# Fitting a minibinder to a cyclin domain from Emiliania huxleyi

A protein surface that mixes oily and charged side chains poses a chemical problem: a binder must cover the nonpolar patches without stranding the charges beside them. Here that surface is a largely helical site on a cyclin N-terminal domain-containing protein from Emiliania huxleyi, and the binder has 84 residues in four helices. Nothing here is measured; every structure and effect is a prediction.

Target sequence: MSQRPPADYLERRQPHIQPKSREFLVDYLTETHAELRLHAESLFVTVFLLDSYLDRHEPVEARKLELVGITAMFLAAKYEE

Starting binder: LRRLALLLKRFGGEDSRFNRRIANQIRRRIERFIERLIEEGLGTEEELIEFVEETFEEVEEIYEENPDEIRDYVRRNFLRRRRR

Backbone model:
Amino acid sequence: MSQRPPADYLERRQPHIQPKSREFLVDYLTETHAELRLHAESLFVTVFLLDSYLDRHEPVEARKLELVGITAMFLAAKYEE
Amino acid sequence: LRRLALLLKRFGGEDSRFNRRIANQIRRRIERFIERLIEEGLGTEEELIEFVEETFEEVEEIYEENPDEIRDYVRRNFLRRRRR
Repeated sequence: MSQRPPADYLERRQPHIQPKSREFLVDYLTETHAELRLHAESLFVTVFLLDSYLDRHEPVEARKLELVGITAMFLAAKYEE
Repeated sequence: LRRLALLLKRFGGEDSRFNRRIANQIRRRIERFIERLIEEGLGTEEELIEFVEETFEEVEEIYEENPDEIRDYVRRNFLRRRRR
């Protein structure tokens, strides 16, 4: 079984979220990660959790994406820090 | 937003000085997002806090159910950089 691209789920699962919106969110999370001085692993766990959430969750409004991302970062930091 | 603070304590634990500092900074960002969403008419404070709670629960489940996948993802991207 081949690995899917990170944003493949958006067309199928999240019709309200454009790939550009995910890019903005990831940029925000990257900047926030640096400001909080978290380890690099926390950022990658955050991105994994974000993509996994969006791949399985019912459609989410694009304006709520930051809440999802920052929530994932909180949990990633808890477990990786 | 007292309920939000309780959620972060529940999901973050009470352990280290690093966790408390990080939790406080993230809490402030969640508060700002919730305030913005309220201004935009996307929910009440209670509805948005419930959304955050549900999100915490689902993301924690994903983390707990996928330990090998998470480890492999992190290893592929940053294993060598972690050691430097």

Each trial mutates the reference, meaning the best design so far. Residues belong to the binder unless assigned to the target.

## Helix 3 and its neighbors

Trial 1 makes T55I and F56L in helix 3 and N66R in the following loop. T55 rests on target Y53, V68 and T71, F56 on target T71, F74 and L75, and N66 on target F48. The set seems to help predicted binding and becomes the reference. I55 keeps the same partners, L56 keeps only target T71, and R66 stays on target F48 despite nearing the like charge of target R4. Isoleucine plausibly suits its largely nonpolar surroundings better than threonine, but no mutation can take sole credit.

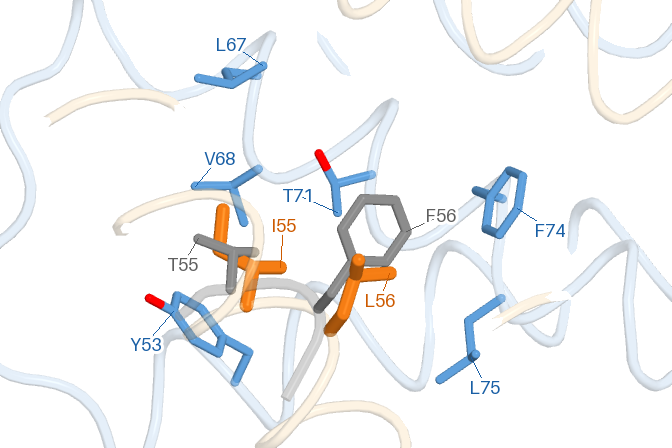
T55I and F56L near target Y53, V68, T71, F74 and L75, with old side chains gray, new ones orange and target residues blue. Only one of the repeated predictions is pictured each time, with dashes for its possible hydrogen bonds; the discussion ignores those that don't recur across predictions.

Trial 2 combines F33Y and I62G. In helix 2, F33 touches target Y28, E66 and I70, while in helix 3, I62 lies against target L49, S52, Y53 and R56. As modeled, the pair appears to impair binding. Y33 adds a hydrogen bond to target Y28, but G62 only grazes target R56. Glycine removes packing and tends to destabilize helices, making it the likelier culprit.

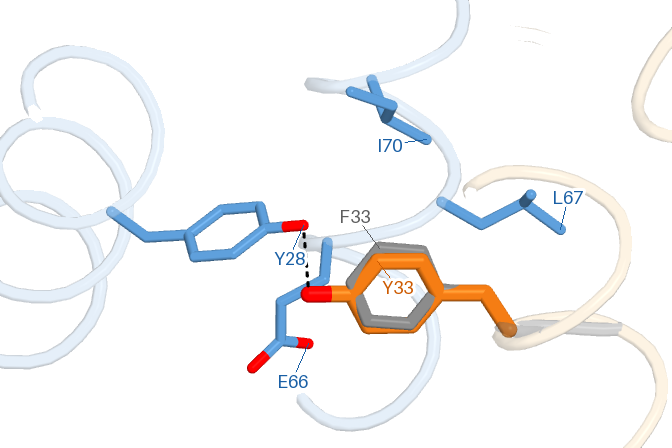
F33Y beside target Y28, E66, L67 and I70.

## The loop after helix 1, and its surroundings

Trial 3 pairs F18H with V74K. Loop residue F18 touches target A77, K78 and E81, and V74 in helix 4 touches target E41 and F44. The variant is predicted to be neither stronger nor weaker than the reference. H18 loses most contact, while K74 forms a salt bridge with target E80, so gain and loss may cancel.

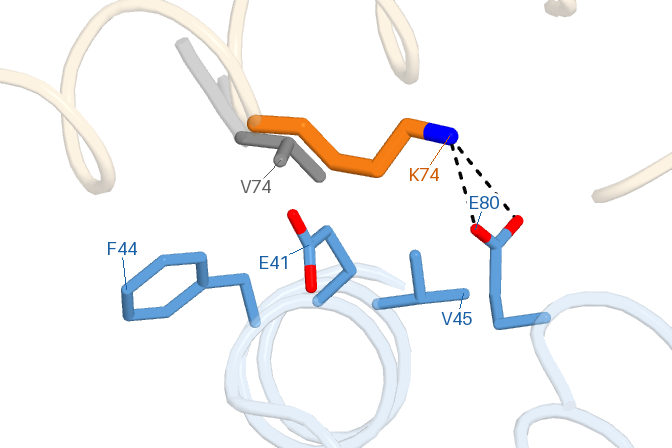
V74K among target E41, F44, V45 and E80.

Trial 4 tries F18M with F78G, which removes a helix 4 ring lying on target A40, E41 and F44. The influence on computed binding is neutral. M18 has no stable partner and G78 merely brushes target F44, suggesting that neither ring is essential.

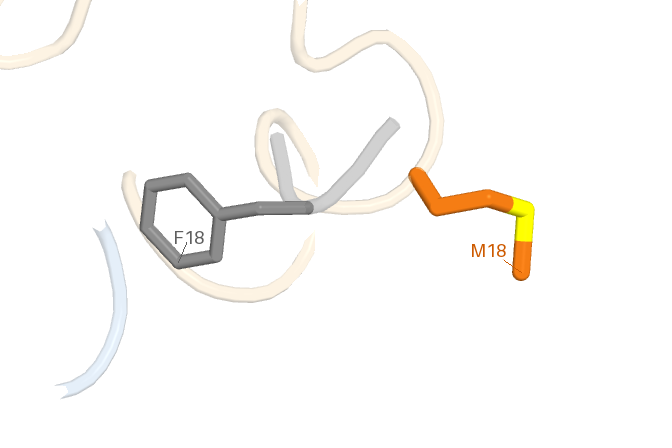
F18M, with the old binder overlaid on the new pose and no target residue near enough to draw.

Trial 5 joins F18M to L42V and R80L. L42, in the loop after helix 2, touches target R63, and R80 in helix 4 has no lasting contact. These make for an essentially unchanged binder in the prediction. V42 reaches target K64 as well, but L37 loses that contact, and M18 and L80 stay unengaged.

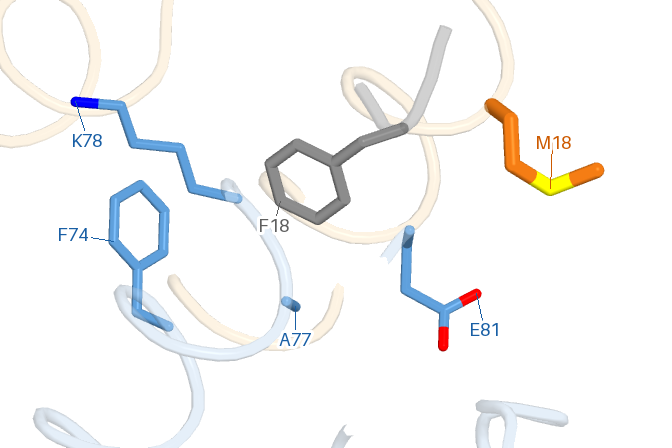
F18M near target F74, A77, K78 and E81.

Trial 6 combines F18M with G12A in helix 1, where glycine skims target F74 and K78. This seems not to matter for predicted binding. A12 remains marginal, while M18 now settles on target F74, A77 and K78. Whether methionine makes contact here apparently counts for little.

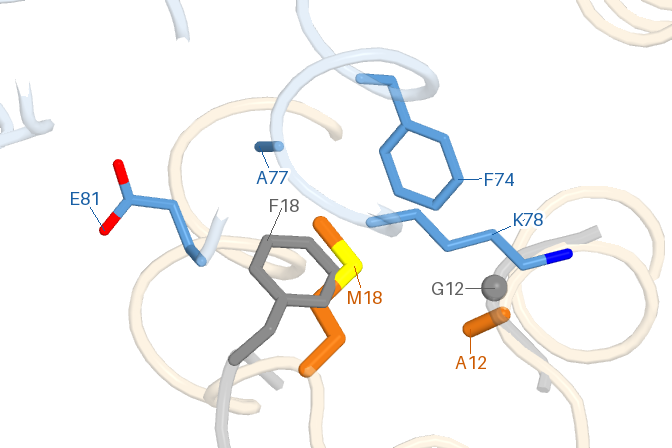
F18M and G12A by target F74, A77, K78 and E81.

## Along the helical face

Trial 7 brings together F18M, L42V and F33S, the last taking the ring away from target Y28, E66 and I70. Modeled binding appears unaffected. S33 scarcely reaches target E66 and L67, M18 is unengaged, and V42 again touches target R63 and K64. Tolerance of serine points to I62G as the problem in trial 2, although tyrosine could carry its own cost.

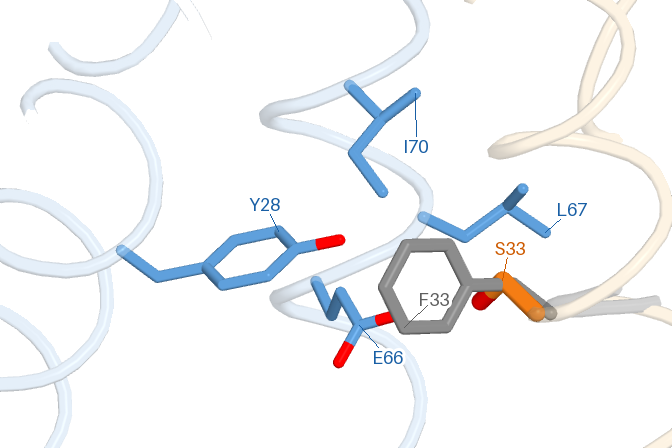
F33S facing target Y28, E66, L67 and I70.

Trial 8 makes I55Y, E60S and E69D. I55 sits on target Y53, V68 and T71. E60, in helix 3, touches target L75 and bonds with target K78 and Y79, while E69, in helix 4, meets target F48 and R4. The variant is predicted to be the weaker binder. Y55 adds contacts, including a hydrogen bond to the backbone of target V68, but S60 keeps only its bond to target Y79 and D69 disengages. The shorter side chains forfeit their salt bridges, and tyrosine may crowd its site; the causes cannot be separated.

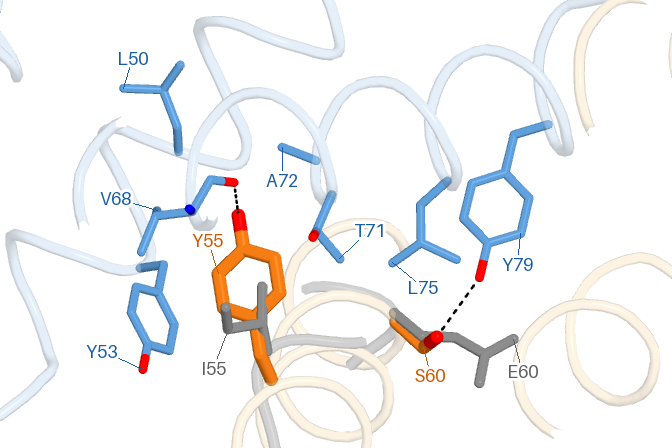
I55Y and E60S amid target Y53, V68, T71, A72, L75 and Y79.

## Helix 1 and the connecting loops

Trial 9 combines G12A, at the fringe of target F74 and K78, with S16G, at a loop position without steady contact. Their predicted influence is neutral. Neither gains a partner, as fits peripheral positions.

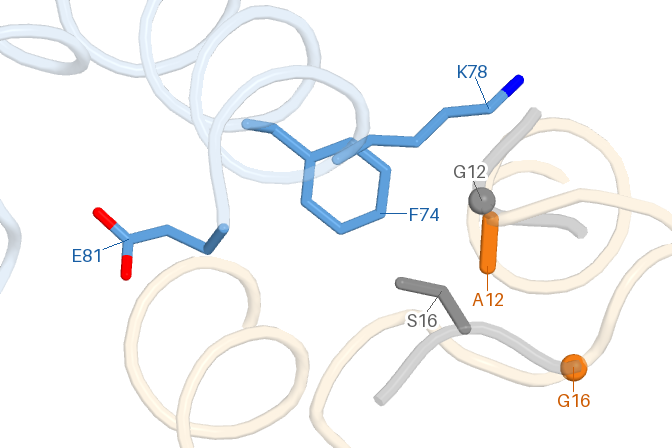
G12A and S16G near target F74, K78 and E81.

Trial 10 pairs L1M, at the unengaged N-terminus, with L42V, where leucine touches target R63. The pair makes for a better predicted binder and becomes the reference. M1 stays unengaged, and V42 touches target R63 and K64. Since L42V brought no gain with other mutations in trials 5 and 7, the contacts do not explain this improvement.

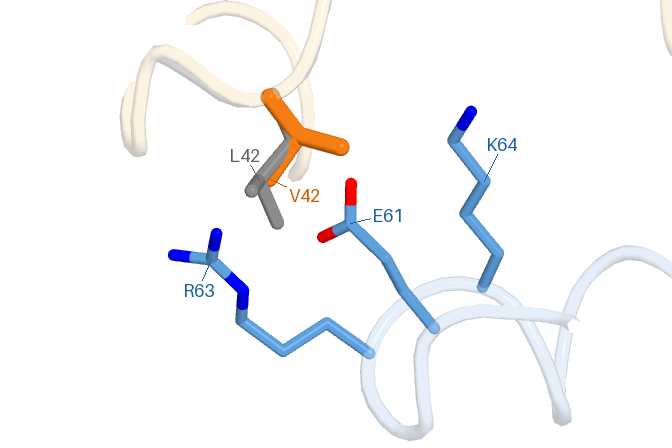
L42V beside target E61, R63 and K64.

Trial 11 makes E14R and F18M. Loop residue E14 has no steady partner, and F18 now lies on target F74, A77 and K78. The changes seem not to matter for computed binding. M18 keeps those contacts and R14 finds none, which may be why the charge reversal goes unfelt.

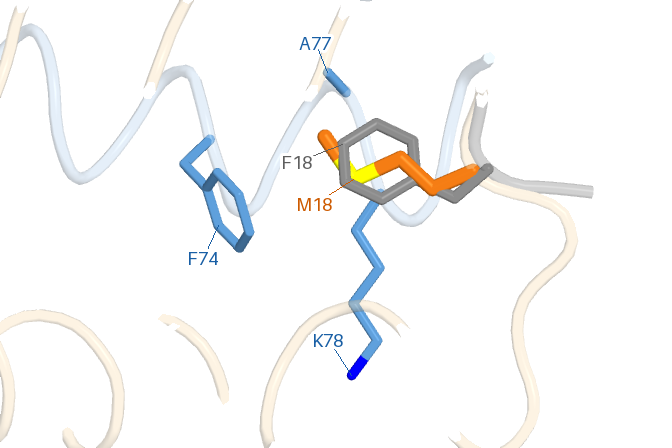
F18M against target F74, A77 and K78.

## Side chains of helices 1 to 3

Trial 12 combines F33S, beside target Y28, E66 and I70, with E35R in helix 2 and R80L, both at positions without stable contact. In the model, binding appears unaffected. S33 hydrogen-bonds to target E66, perhaps offsetting the lost ring, while R35 and L80 remain unengaged.

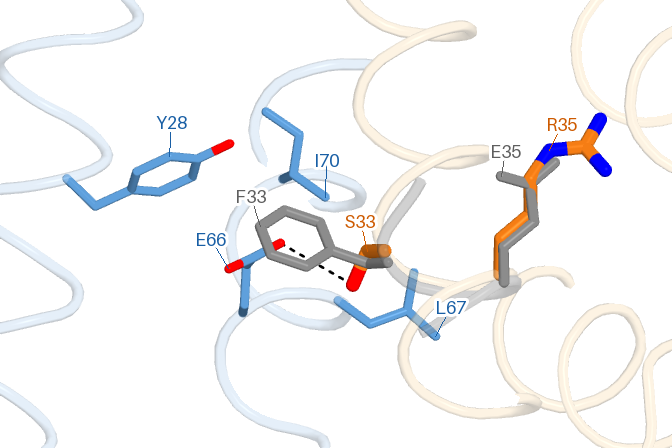
F33S and E35R, with target Y28, E66, L67 and I70.

Trial 13 pairs E14R, in the unengaged stretch of loop, with F11Y in helix 1, where the backbone hydrogen-bonds to target K78. The variant is expected to bind neither more nor less strongly. Y11 preserves that bond, which needs no particular side chain, and R14 still has no partner.

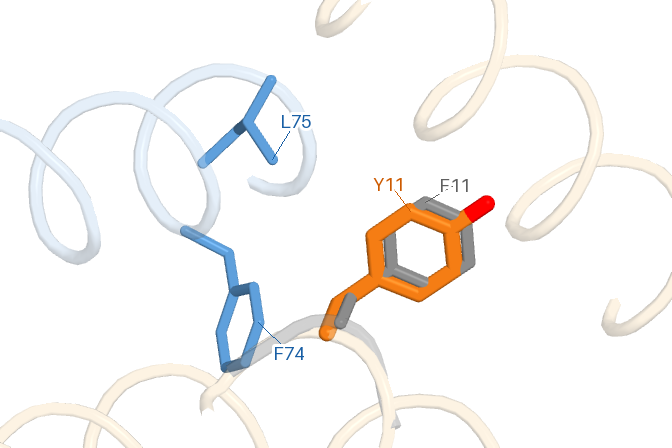
F11Y near target F74 and L75.

Trial 14 makes R29K, E60I and Y63R. In helix 2, R29 touches target T32 and I70 and pairs with target E35. E60 engages target L75, K78 and Y79, and Y63 in helix 3 engages target V45, Y79 and E80. The effect on predicted binding is neutral. K29 preserves its salt bridge, but I60 retains only target L75 and R63 only target Y79. The polar bonds at 60 and 63 thus look dispensable.

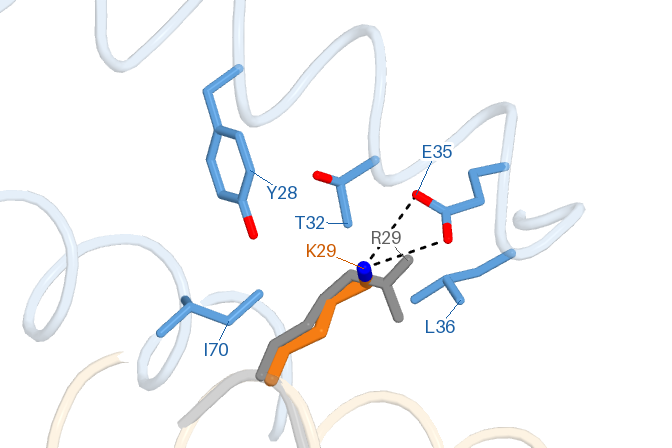
R29K among target Y28, T32, E35, L36 and I70.

## Helix 3 and the turn into helix 4

Trial 15 combines V52H and R66D. V52, in helix 3, touches target L67, while R66 lies on target F48 and now hydrogen-bonds to target S52. These make for a worse predicted binder. H52 trades its nonpolar partner for a hydrogen bond to target T71, and D66 loses contact. Either loss of packing could be responsible.

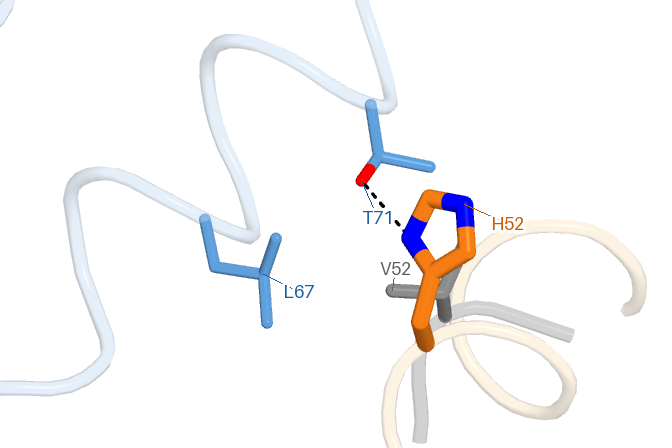
V52H beside target L67 and T71.

Trial 16 pairs L48W, where helix 3 skims target K64 and L67, with R66G, again at target F48 and S52. This seems to hurt computed binding. W48 sits more fully on its neighbors, but G66 touches nothing steadily, and E60 loses its salt bridge. Both setbacks involving position 66 uncouple it from target F48, a plausible shared cause.

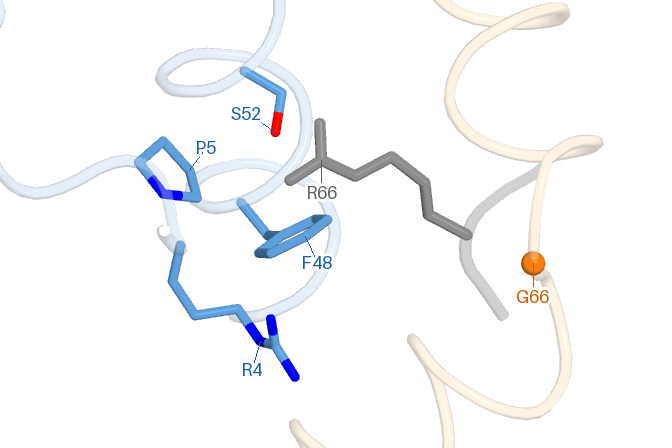
R66G near target R4, P5, F48 and S52.

Trial 17 makes V59D, I62K and Y73M. V59, in helix 3, nestles against target L49, Y53 and L75, I62 against target L49, S52, Y53 and R56, and Y73, in helix 4, against target F44 and F48. The modeled changes appear to impair binding. D59 keeps only target L49, K62 shifts to target F48, S52 and R56, and M73 loses target F44. Forcing charges onto a nonpolar patch probably costs most, since they must shed water without gaining a countercharge.

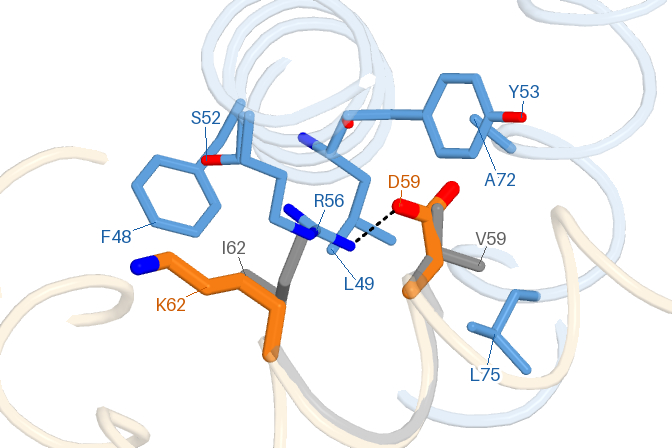
I62K and V59D amid target F48, L49, S52, Y53, R56, A72 and L75.

## Around target F74

Trial 18 combines F18M and F33S, replacing the rings on target F74, A77 and K78 and on target Y28, E66 and I70, respectively. The variant is predicted to be no stronger or weaker. M18 keeps its contacts and S33 bonds to target E66, again suggesting that both rings are replaceable.

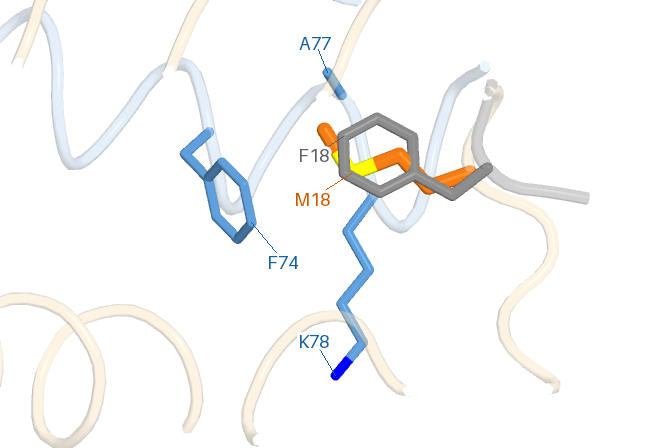
F18M next to target F74, A77 and K78.

Trial 19 makes L8M, L56Y and R66N. L8 in helix 1 touches target F74, L56 touches target T71, and R66 engages target F48 and S52. Their influence on predicted binding is neutral. M8 keeps its partner, Y56 adds target F74, L75 and a hydrogen bond to target K78, and N66 only brushes target F48. Gains at 56 may offset losses at 66, or asparagine may simply suffice there.

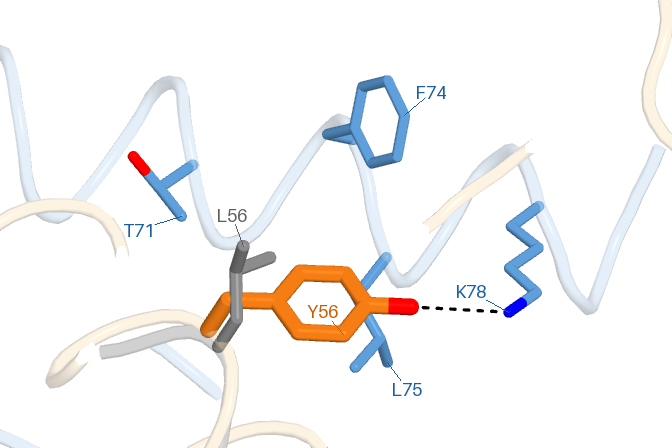
L56Y among target T71, F74, L75 and K78.

## What this target wants

The best design comes from trial 10 and carries L1M, L42V, T55I, F56L and N66R. It is predicted to bind far better than the start, with a confidently modeled interface.

Final binder: MRRLALLLKRFGGEDSRFNRRIANQIRRRIERFIERLIEEGVGTEEELIEFVEEILEEVEEIYEERPDEIRDYVRRNFLRRRRR

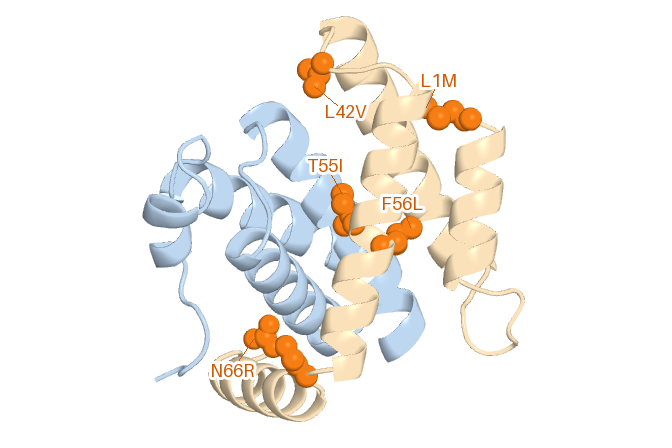
The final complex, with the target pale blue, the binder pale orange and side chains that differ from the start as orange spheres.

The predictions favor a nonpolar face on helix 3: valine at 52 against target L67, isoleucine at 55 against target Y53, V68 and T71, and valine at 59 and isoleucine at 62 over target L49 and Y53. They also favor keeping position 66 in touch with target F48, as arginine does. I26 on target I70 and F74 and the helix 4 contacts with target F44 and F48 extend the interface, though I26 is untested. Positions 18, 33 and 56 accept varied side chains.

Because every setback involves several mutations, the warnings are inferences. The predictions argue against charges at 59 and 62, glycine at 62 or 66, aspartate at 66, and possibly bulky rings at 52 or 55. Above all, they disfavor giving up packing along helix 3 and its adjoining loop, even when a new hydrogen bond appears elsewhere.